# A nanobody against the Antitoxin SocA-like Panacea domain-containing protein

The target is the Antitoxin SocA-like Panacea domain-containing protein.

Target sequence: MKTIDQILKIKAVVLYILKAFPEGVDYIHLFKVMYFAQQDQLKEYGLPIMYDTFVARKHGPVPALTYKVLRGIEGKADLSSPELKDFADSLNIAISQDGHQLVLASKNAECDMDELSVADVKMLNKWIEKCKDVESFDLSDKSHEDRAWKRAKRQADKTGEDSKITMYDMAAAAGASKDMLCVIRDRQSVQKALSWI

Starting nanobody, numbered sequentially along the chain: ELQLVESGGGLVQAGGSLTVSCAASGRTISTYIMAWSRQAPGKERELVAGINDDGVTKYADTVKGRFTISRDNAKNTLYLQMNSLKPEDTAMYYCAATDDGGLLNPDDYDYWGQGTQVTVSG

The two are predicted to dock like this:
């Protein structure tokens, strides 16, 4: 999948979630909806919702490209790439301080529903509902029980570098069948071969 | 709120050594990831050393083997021991801290000091 298609899908996911939180959403809620929906989609269908890379951080899994872009909107990351600058601008997101947390709100940016399949929307709605009334630190604690996060976090703590939470590990942690795990592994092998282009 | 103040900079001869310190206040550093960054005139800021709360360290290739980062959580202080100094090490040295992030990723650091000047003559 090429960078522009990756960006368009991530943008649609983020804006879809933000529309469900009209008063704004903190980073922990946003990232945990994204992670759990992706994990559940991989378990059920063997395909991701979005092609962002999740890394294991202190407060749970974090989508690395999305986080970098949001840090750029805060003025804390350098978005040297024109594509990333355009992505950040097109999100049309305001970031404000609410106590000790940063809160993200959409400034009427429109979600491109053509980027989201019926399955994507159902999974996003499911996890928006499951997360919206849970306190942020409780969501973080729930993500710490995830075996995929634990494995990657242990590696990150040893090296001092971010460690990727693989799609295979996400599905396995969610209890995907052995047949589904084989499908995911085979797709990753094909995708890796094609990315050489 | 966490505040960071650097000290110990100065003028030193090439081949010499210097230790710079970063005193933290407002909060303890025990759970923070800490780093040293430097910026020479007209150049981009560069992270040179990082240390996490478990004591794992990472260094930029330009300083590896010559610089040592360390922390003393009891004194709430971060250190950078600089040996075999070169004129290229001349820069303003900044202390940085974050709750979470990669050791040498400047985009992850939320708290920054005002810096201490290190000048290596040659």

All structures and binding effects here are computed predictions, and none is an experimental finding.

## Round 1: D to E at position 53

The binder's D53, in CDR2, has no lasting contact with the target. The predicted result of lengthening it to glutamate is neutral, so the starting design stays. E53 reaches the target's K58 and forms a salt bridge, and the binder's D54 no longer sits close to the target's like-charged D157. The cost of ordering and desolvating a flexible side chain may cancel these gains.

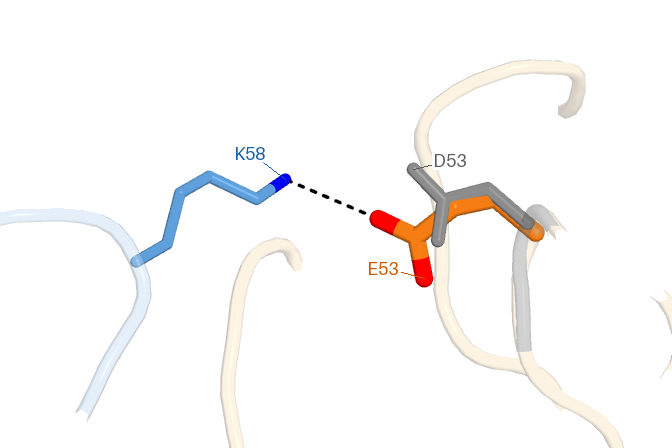
D to E at position 53 beside target K58, with the old side chain gray, the new one orange and target residues blue. In every panel, a dashed line is a polar contact in that particular model; the discussion ignores those that don't recur across predictions.

## Round 2: D to S at position 100

In CDR3, the binder's D100 lies against R57 and K58 of a target loop and hydrogen-bonds to the backbone of that K58. Serine here is computed to be unfavorable for binding and is dropped. The variant has no reliable placement on the target, so I can only infer that serine lacks the reach and charge that suit this basic loop.

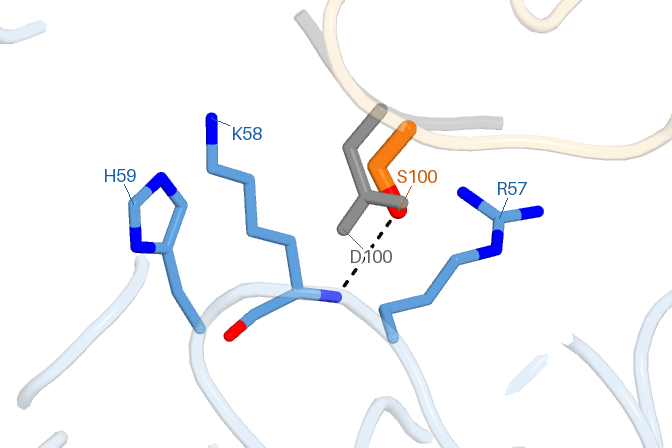
D to S at position 100, with target R57, K58 and H59.

## Round 3: N to S at position 52

The binder's N52, in CDR2, just grazes D157 on a target helix. The predicted call on serine is that it does nothing to binding, and N52 stays. The shorter side chain makes no persistent contact, and there was probably little to lose.

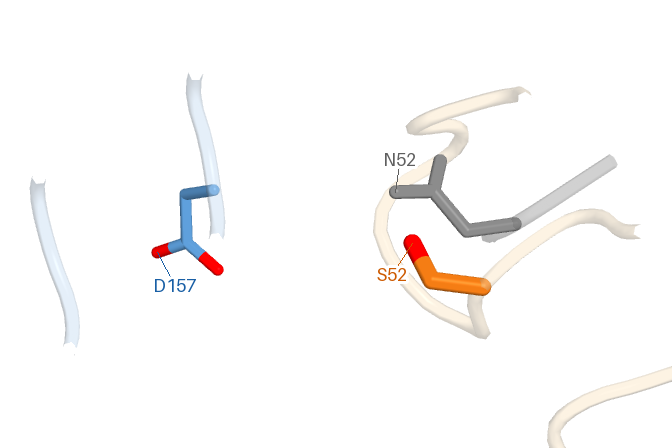
N to S at position 52, with target D157.

## Round 4: D to Q at position 100

Glutamine replaces the binder's D100, which rests on target R57 and K58. In the modelled complex, this variant binds less favorably than the best design so far and is set aside. No dependable pose emerges. Glutamine can still hydrogen-bond, which suggests that polarity alone cannot stand in for aspartate's charge or compact shape.

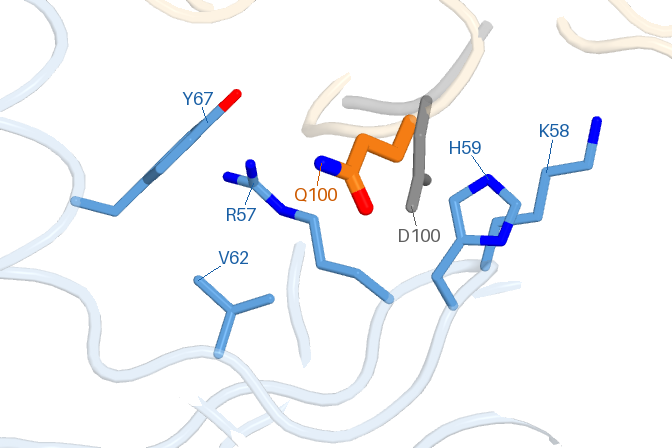
D to Q at position 100, with target R57, K58, H59, V62 and Y67.

## Round 5: D to I at position 107

The binder's D107, further along CDR3, sits against target A77 and hydrogen-bonds through its backbone to R71 on a target helix. Relative to the best design so far, isoleucine is predicted to disfavor complex formation, so D107 stays. The new pose is too uncertain to read. A branched hydrocarbon may be a poor match for a site flanked by the target's R71 and K76.

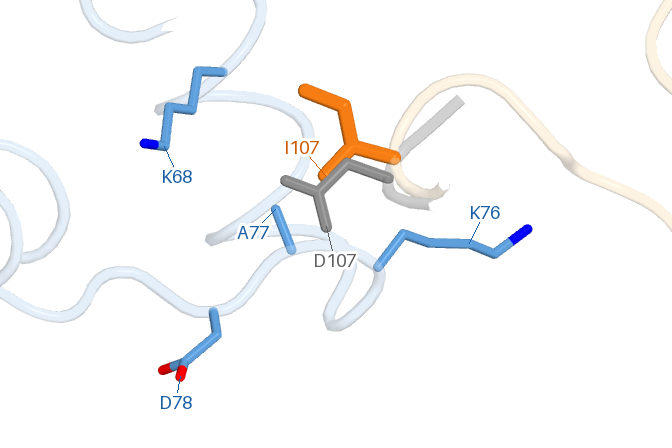
D to I at position 107, with target K68, K76, A77 and D78.

## Round 6: G to P at position 102

The binder's G102, in CDR3, only brushes target R57 and G160. Proline here merits attention because it improves predicted binding, and it is carried forward. P102 rests against the target's loop residues E161 and D162, and the close approach of binder D54 to target D157 disappears. The ring probably supplies packing surface that glycine lacks, and it may also stiffen CDR3 in a useful shape.

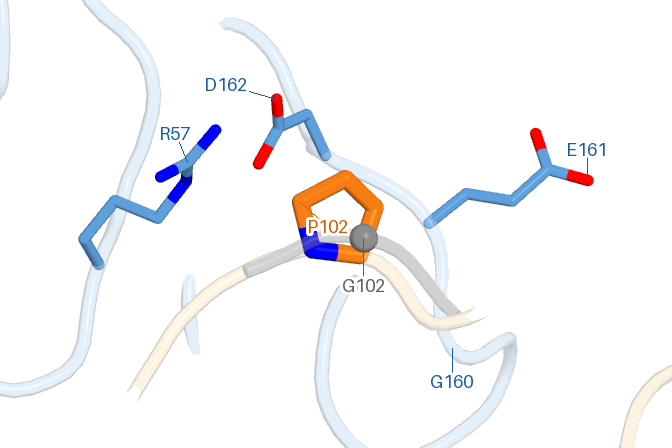
G to P at position 102, with target R57, G160, E161 and D162.

## Round 7: G to W at position 101 and D to W at position 110

Two tryptophans enter CDR3. The binder's G101 lightly touches target R57, while its D110 forms salt bridges with target R71 and K76 and lies near the like-charged E74. In sum, the prediction is a large setback, and neither mutation is kept. The complex cannot be placed with confidence. Lost salt bridges and crowding at position 101 are both plausible causes, and this round cannot separate them.

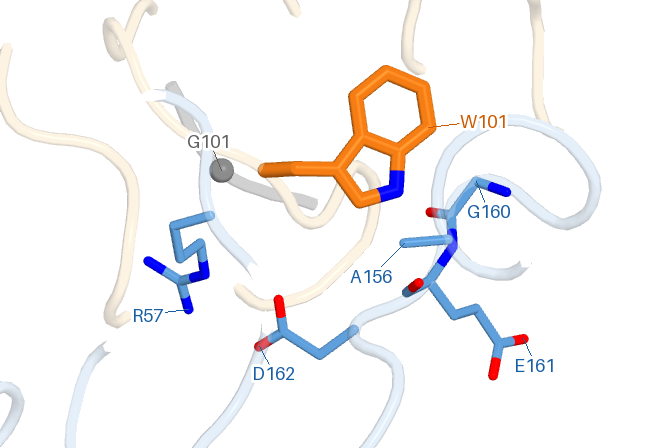
G to W at position 101, with target R57, A156, G160, E161 and D162.

## Round 8: G to Y at position 101

The binder's G101, at the edge of target R57, now changes alone, to tyrosine. The computed effect on binding is strongly unfavorable, and glycine stays. There is no trustworthy pose, but an aromatic ring here is evidently enough to do harm. The loop may need the small size of glycine or the backbone angles it allows.

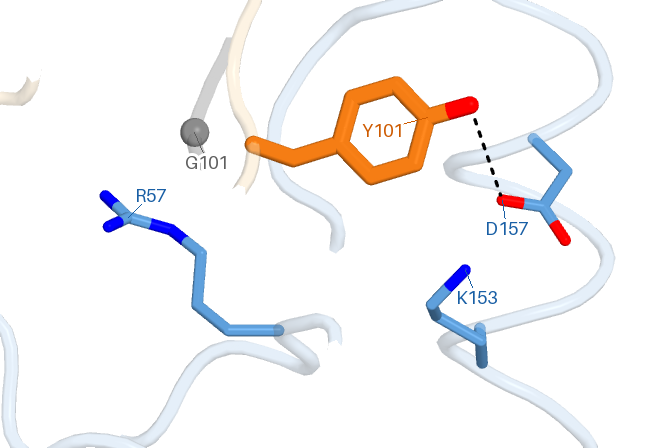
G to Y at position 101, with target R57, K153 and D157.

## Round 9: D to H at position 100

Histidine takes the place of the binder's D100, against target R57 and K58. The predicted call is sharply reduced binding, and the mutation is discarded. The binder finds no well-defined position. As with serine and glutamine, the negative charge is gone, which is the simplest explanation for all three results.

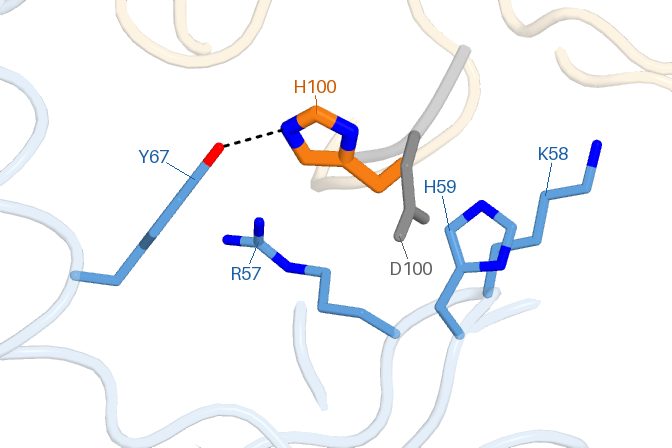
D to H at position 100, with target R57, K58, H59 and Y67.

## Round 10: D to Q at position 100 and Y to T at position 109

The binder's D100 holds the target loop at R57 and K58, and its CDR3 neighbor Y109 skims target R71. In the modelled complex, the double variant binds far less favorably than the best design so far and is dropped. Its contacts cannot be assigned reliably. Glutamine at position 100 is already unfavorable alone in round 4, so the part played by threonine remains unclear.

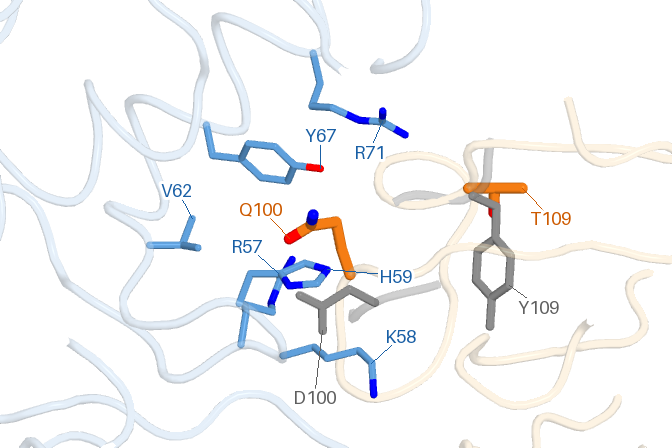
D to Q at position 100 and Y to T at position 109, with target R57, K58, H59, V62, Y67 and R71.

## Round 11: T to D at position 31

In CDR1, the binder's T31 makes marginal contact with target K58. Relative to the best design so far, aspartate seems to leave predicted complex formation unaffected, and T31 stays. D31 finds no stable partner, and the binder's D99 loses a backbone hydrogen bond to target K58. Simply putting an acid near a lysine appears to be insufficient.

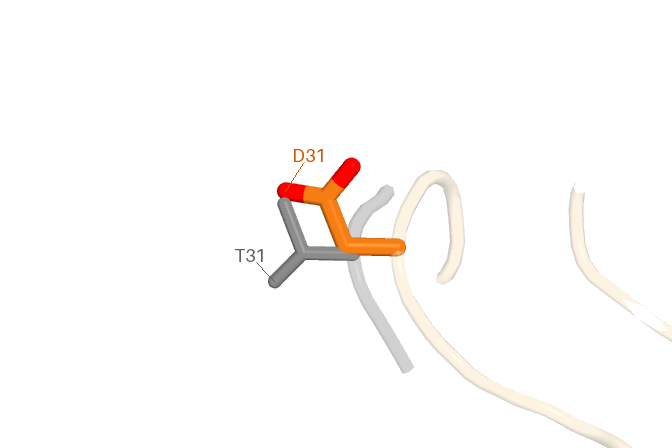
T to D at position 31, with no target residue close enough to be drawn.

## Round 12: G to T at position 101 and D to A at position 107

The binder's G101 grazes target R57. Its D107 contacts target R71 and A77 and, in this design, also hydrogen-bonds to the backbone of target D78. The threonine and alanine pair is instructive because it severely impairs predicted binding, and it is not kept. No convincing pose results. Alanine cannot make a side-chain hydrogen bond and threonine may strain the loop, so either could be responsible.

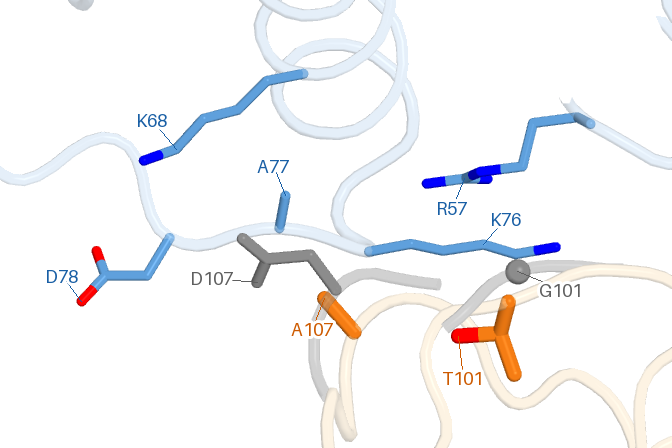
G to T at position 101 and D to A at position 107, with target R57, K68, K76, A77 and D78.

## Round 13: N to H at position 52

The binder's N52, in slight contact with target D157, becomes histidine. The prediction amounts to a setback, so asparagine stays. H52 touches D157 just as lightly, and the contacts do not explain the loss.

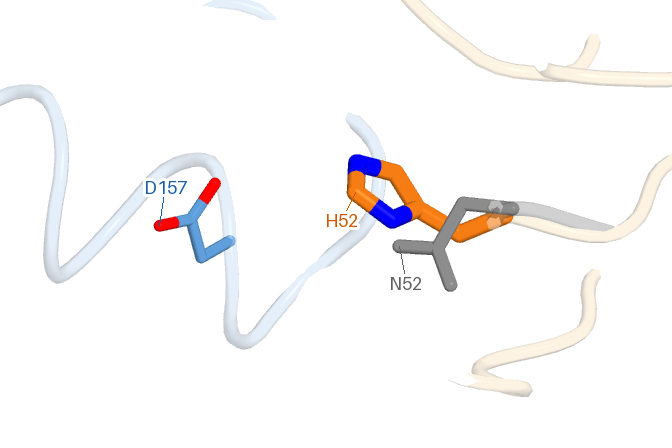
N to H at position 52, with target D157.

## Round 14: P to M at position 106

The binder's P106, in CDR3, just reaches target K76. Methionine has no appreciable computed effect on binding and is not adopted. M106 makes no lasting contact, while binder N52 gains a hydrogen bond to the backbone of target D157. Position 106 probably contributes little directly.

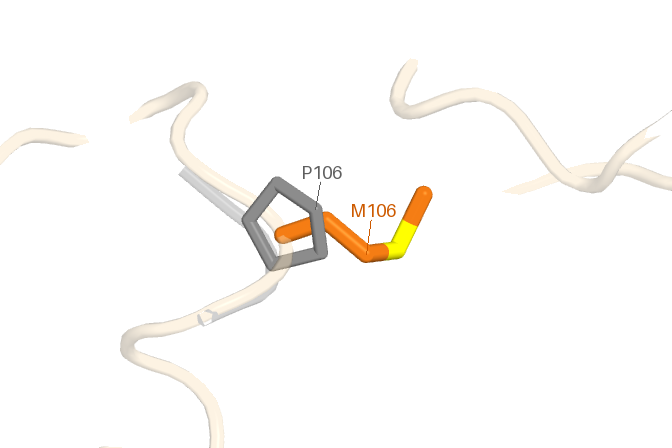
P to M at position 106, with no target residue near enough to show.

## Round 15: D to N at position 108

The binder's D108, in CDR3, forms a salt bridge with target R57, and asparagine keeps its shape without the charge. The predicted call is enhanced binding, and N108 joins P102 in the best design so far.

N108 only brushes target R57 and R71, but contacts shift elsewhere. Binder D100 gains a salt bridge with target K153, and binder N52 hydrogen-bonds to the backbone of target D157. Against that, binder P102 loses its packing with target E161, and binder D54 is again close to D157. My inference is that giving up one salt bridge lets the loops settle into a better overall fit.

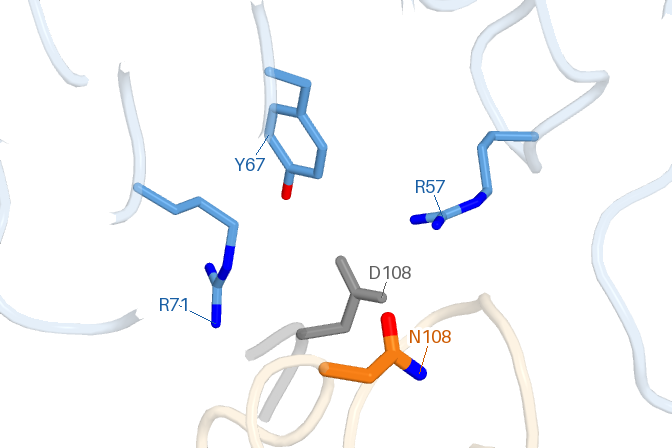
D to N at position 108, with target R57, Y67 and R71.

## Round 16: V to L at position 56 and D to M at position 107

The binder's V56, in CDR2, leans on target K158, while its D107 engages target R71, A77 and the D78 backbone. In the modelled complex, the leucine and methionine variant binds much less favorably than the best design so far and is rejected.

M107 packs against target Y67, K68, R71 and A77 and keeps the backbone bond to R71, but loses the bond to D78. L56 only skims target residues D157 to G160, and binder N52 loses its bond to D157. Binder P102 regains target E161, binder N108 hydrogen-bonds to target R57, and binder D54 no longer lies close to D157. These gains apparently cannot replace what is lost, though neither mutation can be blamed alone.

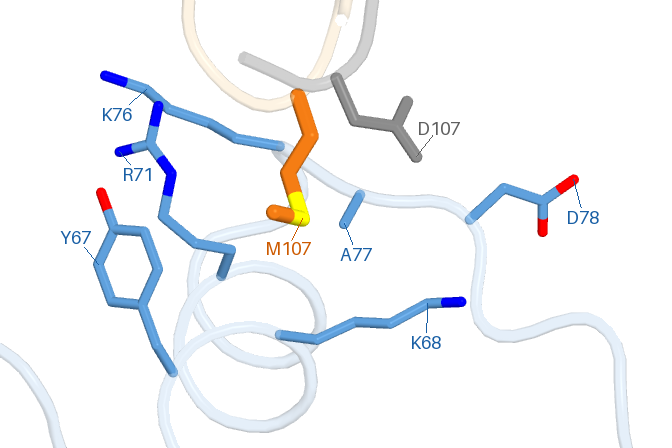
D to M at position 107, with target Y67, K68, R71, K76, A77 and D78.

## Round 17: D to G at position 54 and N to D at position 105

The binder's D54, in CDR2, sits near the like-charged target D157, and its N105, in CDR3, has no persistent target contact. Relative to the best design so far, glycine and aspartate together are predicted to favor complex formation, and both are kept. Neither new residue makes a stable contact. Relief of repulsion from D157 is plausible, as is longer-range attraction between D105 and the target's basic residues, but neither mutation is tested alone.

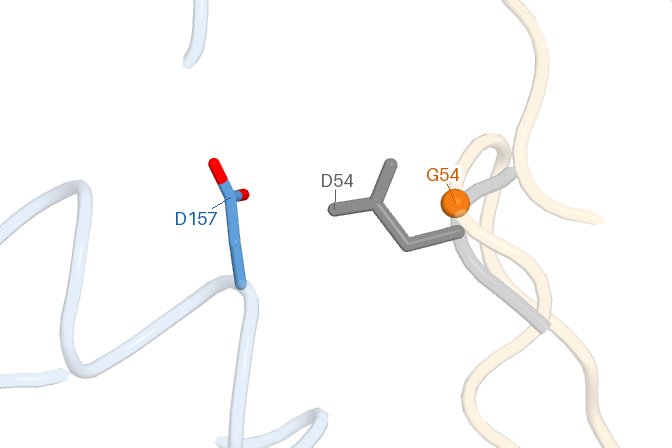
D to G at position 54, with target D157.

## The resulting design

The overall best design carries D to G at position 54, G to P at position 102, N to D at position 105 and D to N at position 108. It is predicted to bind far better than the start, and its interface is modelled with confidence.

Final sequence: ELQLVESGGGLVQAGGSLTVSCAASGRTISTYIMAWSRQAPGKERELVAGINDGGVTKYADTVKGRFTISRDNAKNTLYLQMNSLKPEDTAMYYCAATDDGPLLDPDNYDYWGQGTQVTVSG

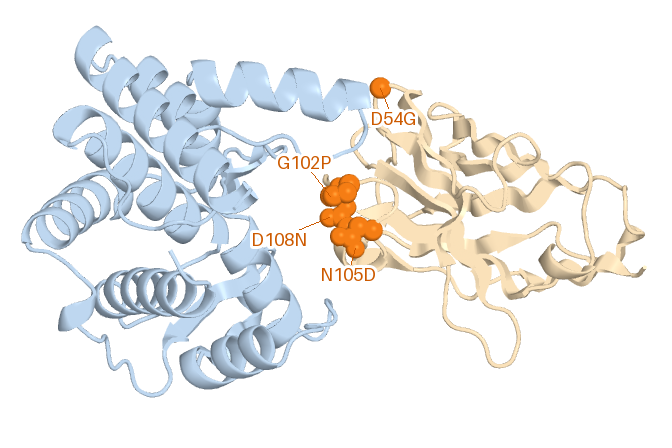
The whole final complex, with the target pale blue, the binder pale orange and side chains that differ from the start as orange spheres.

## What this target wants from a binder

The predictions favor a CDR3 with well-placed aspartates. The binder's D100 packs against target R57 and K58, bonds to that lysine's backbone and pairs with K153. The binder's D107 engages target R71, A77 and D78. Every variant replacing either aspartate fares worse. Binder D110 bridges target R71 and K76 and looks worth keeping, although it is only changed as part of a pair. Acid is not favored everywhere, since neutral asparagine does better at position 108.

Within that loop, the models favor glycine at 101 and proline at 102, which rests on target D162, while binder L103 pairs backbone to backbone with target G160. Support comes from binder T31 on target K58, binder N52 on the target's D157 backbone, binder V56 on target K158, and the binder's own K58 in a salt bridge with target E161.

The predictions argue against bulk at binder position 101, hydrophobic replacements at 107 and histidine at 52. More tentatively, they favor removing the acid at 54, near target D157, together with adding one at 105.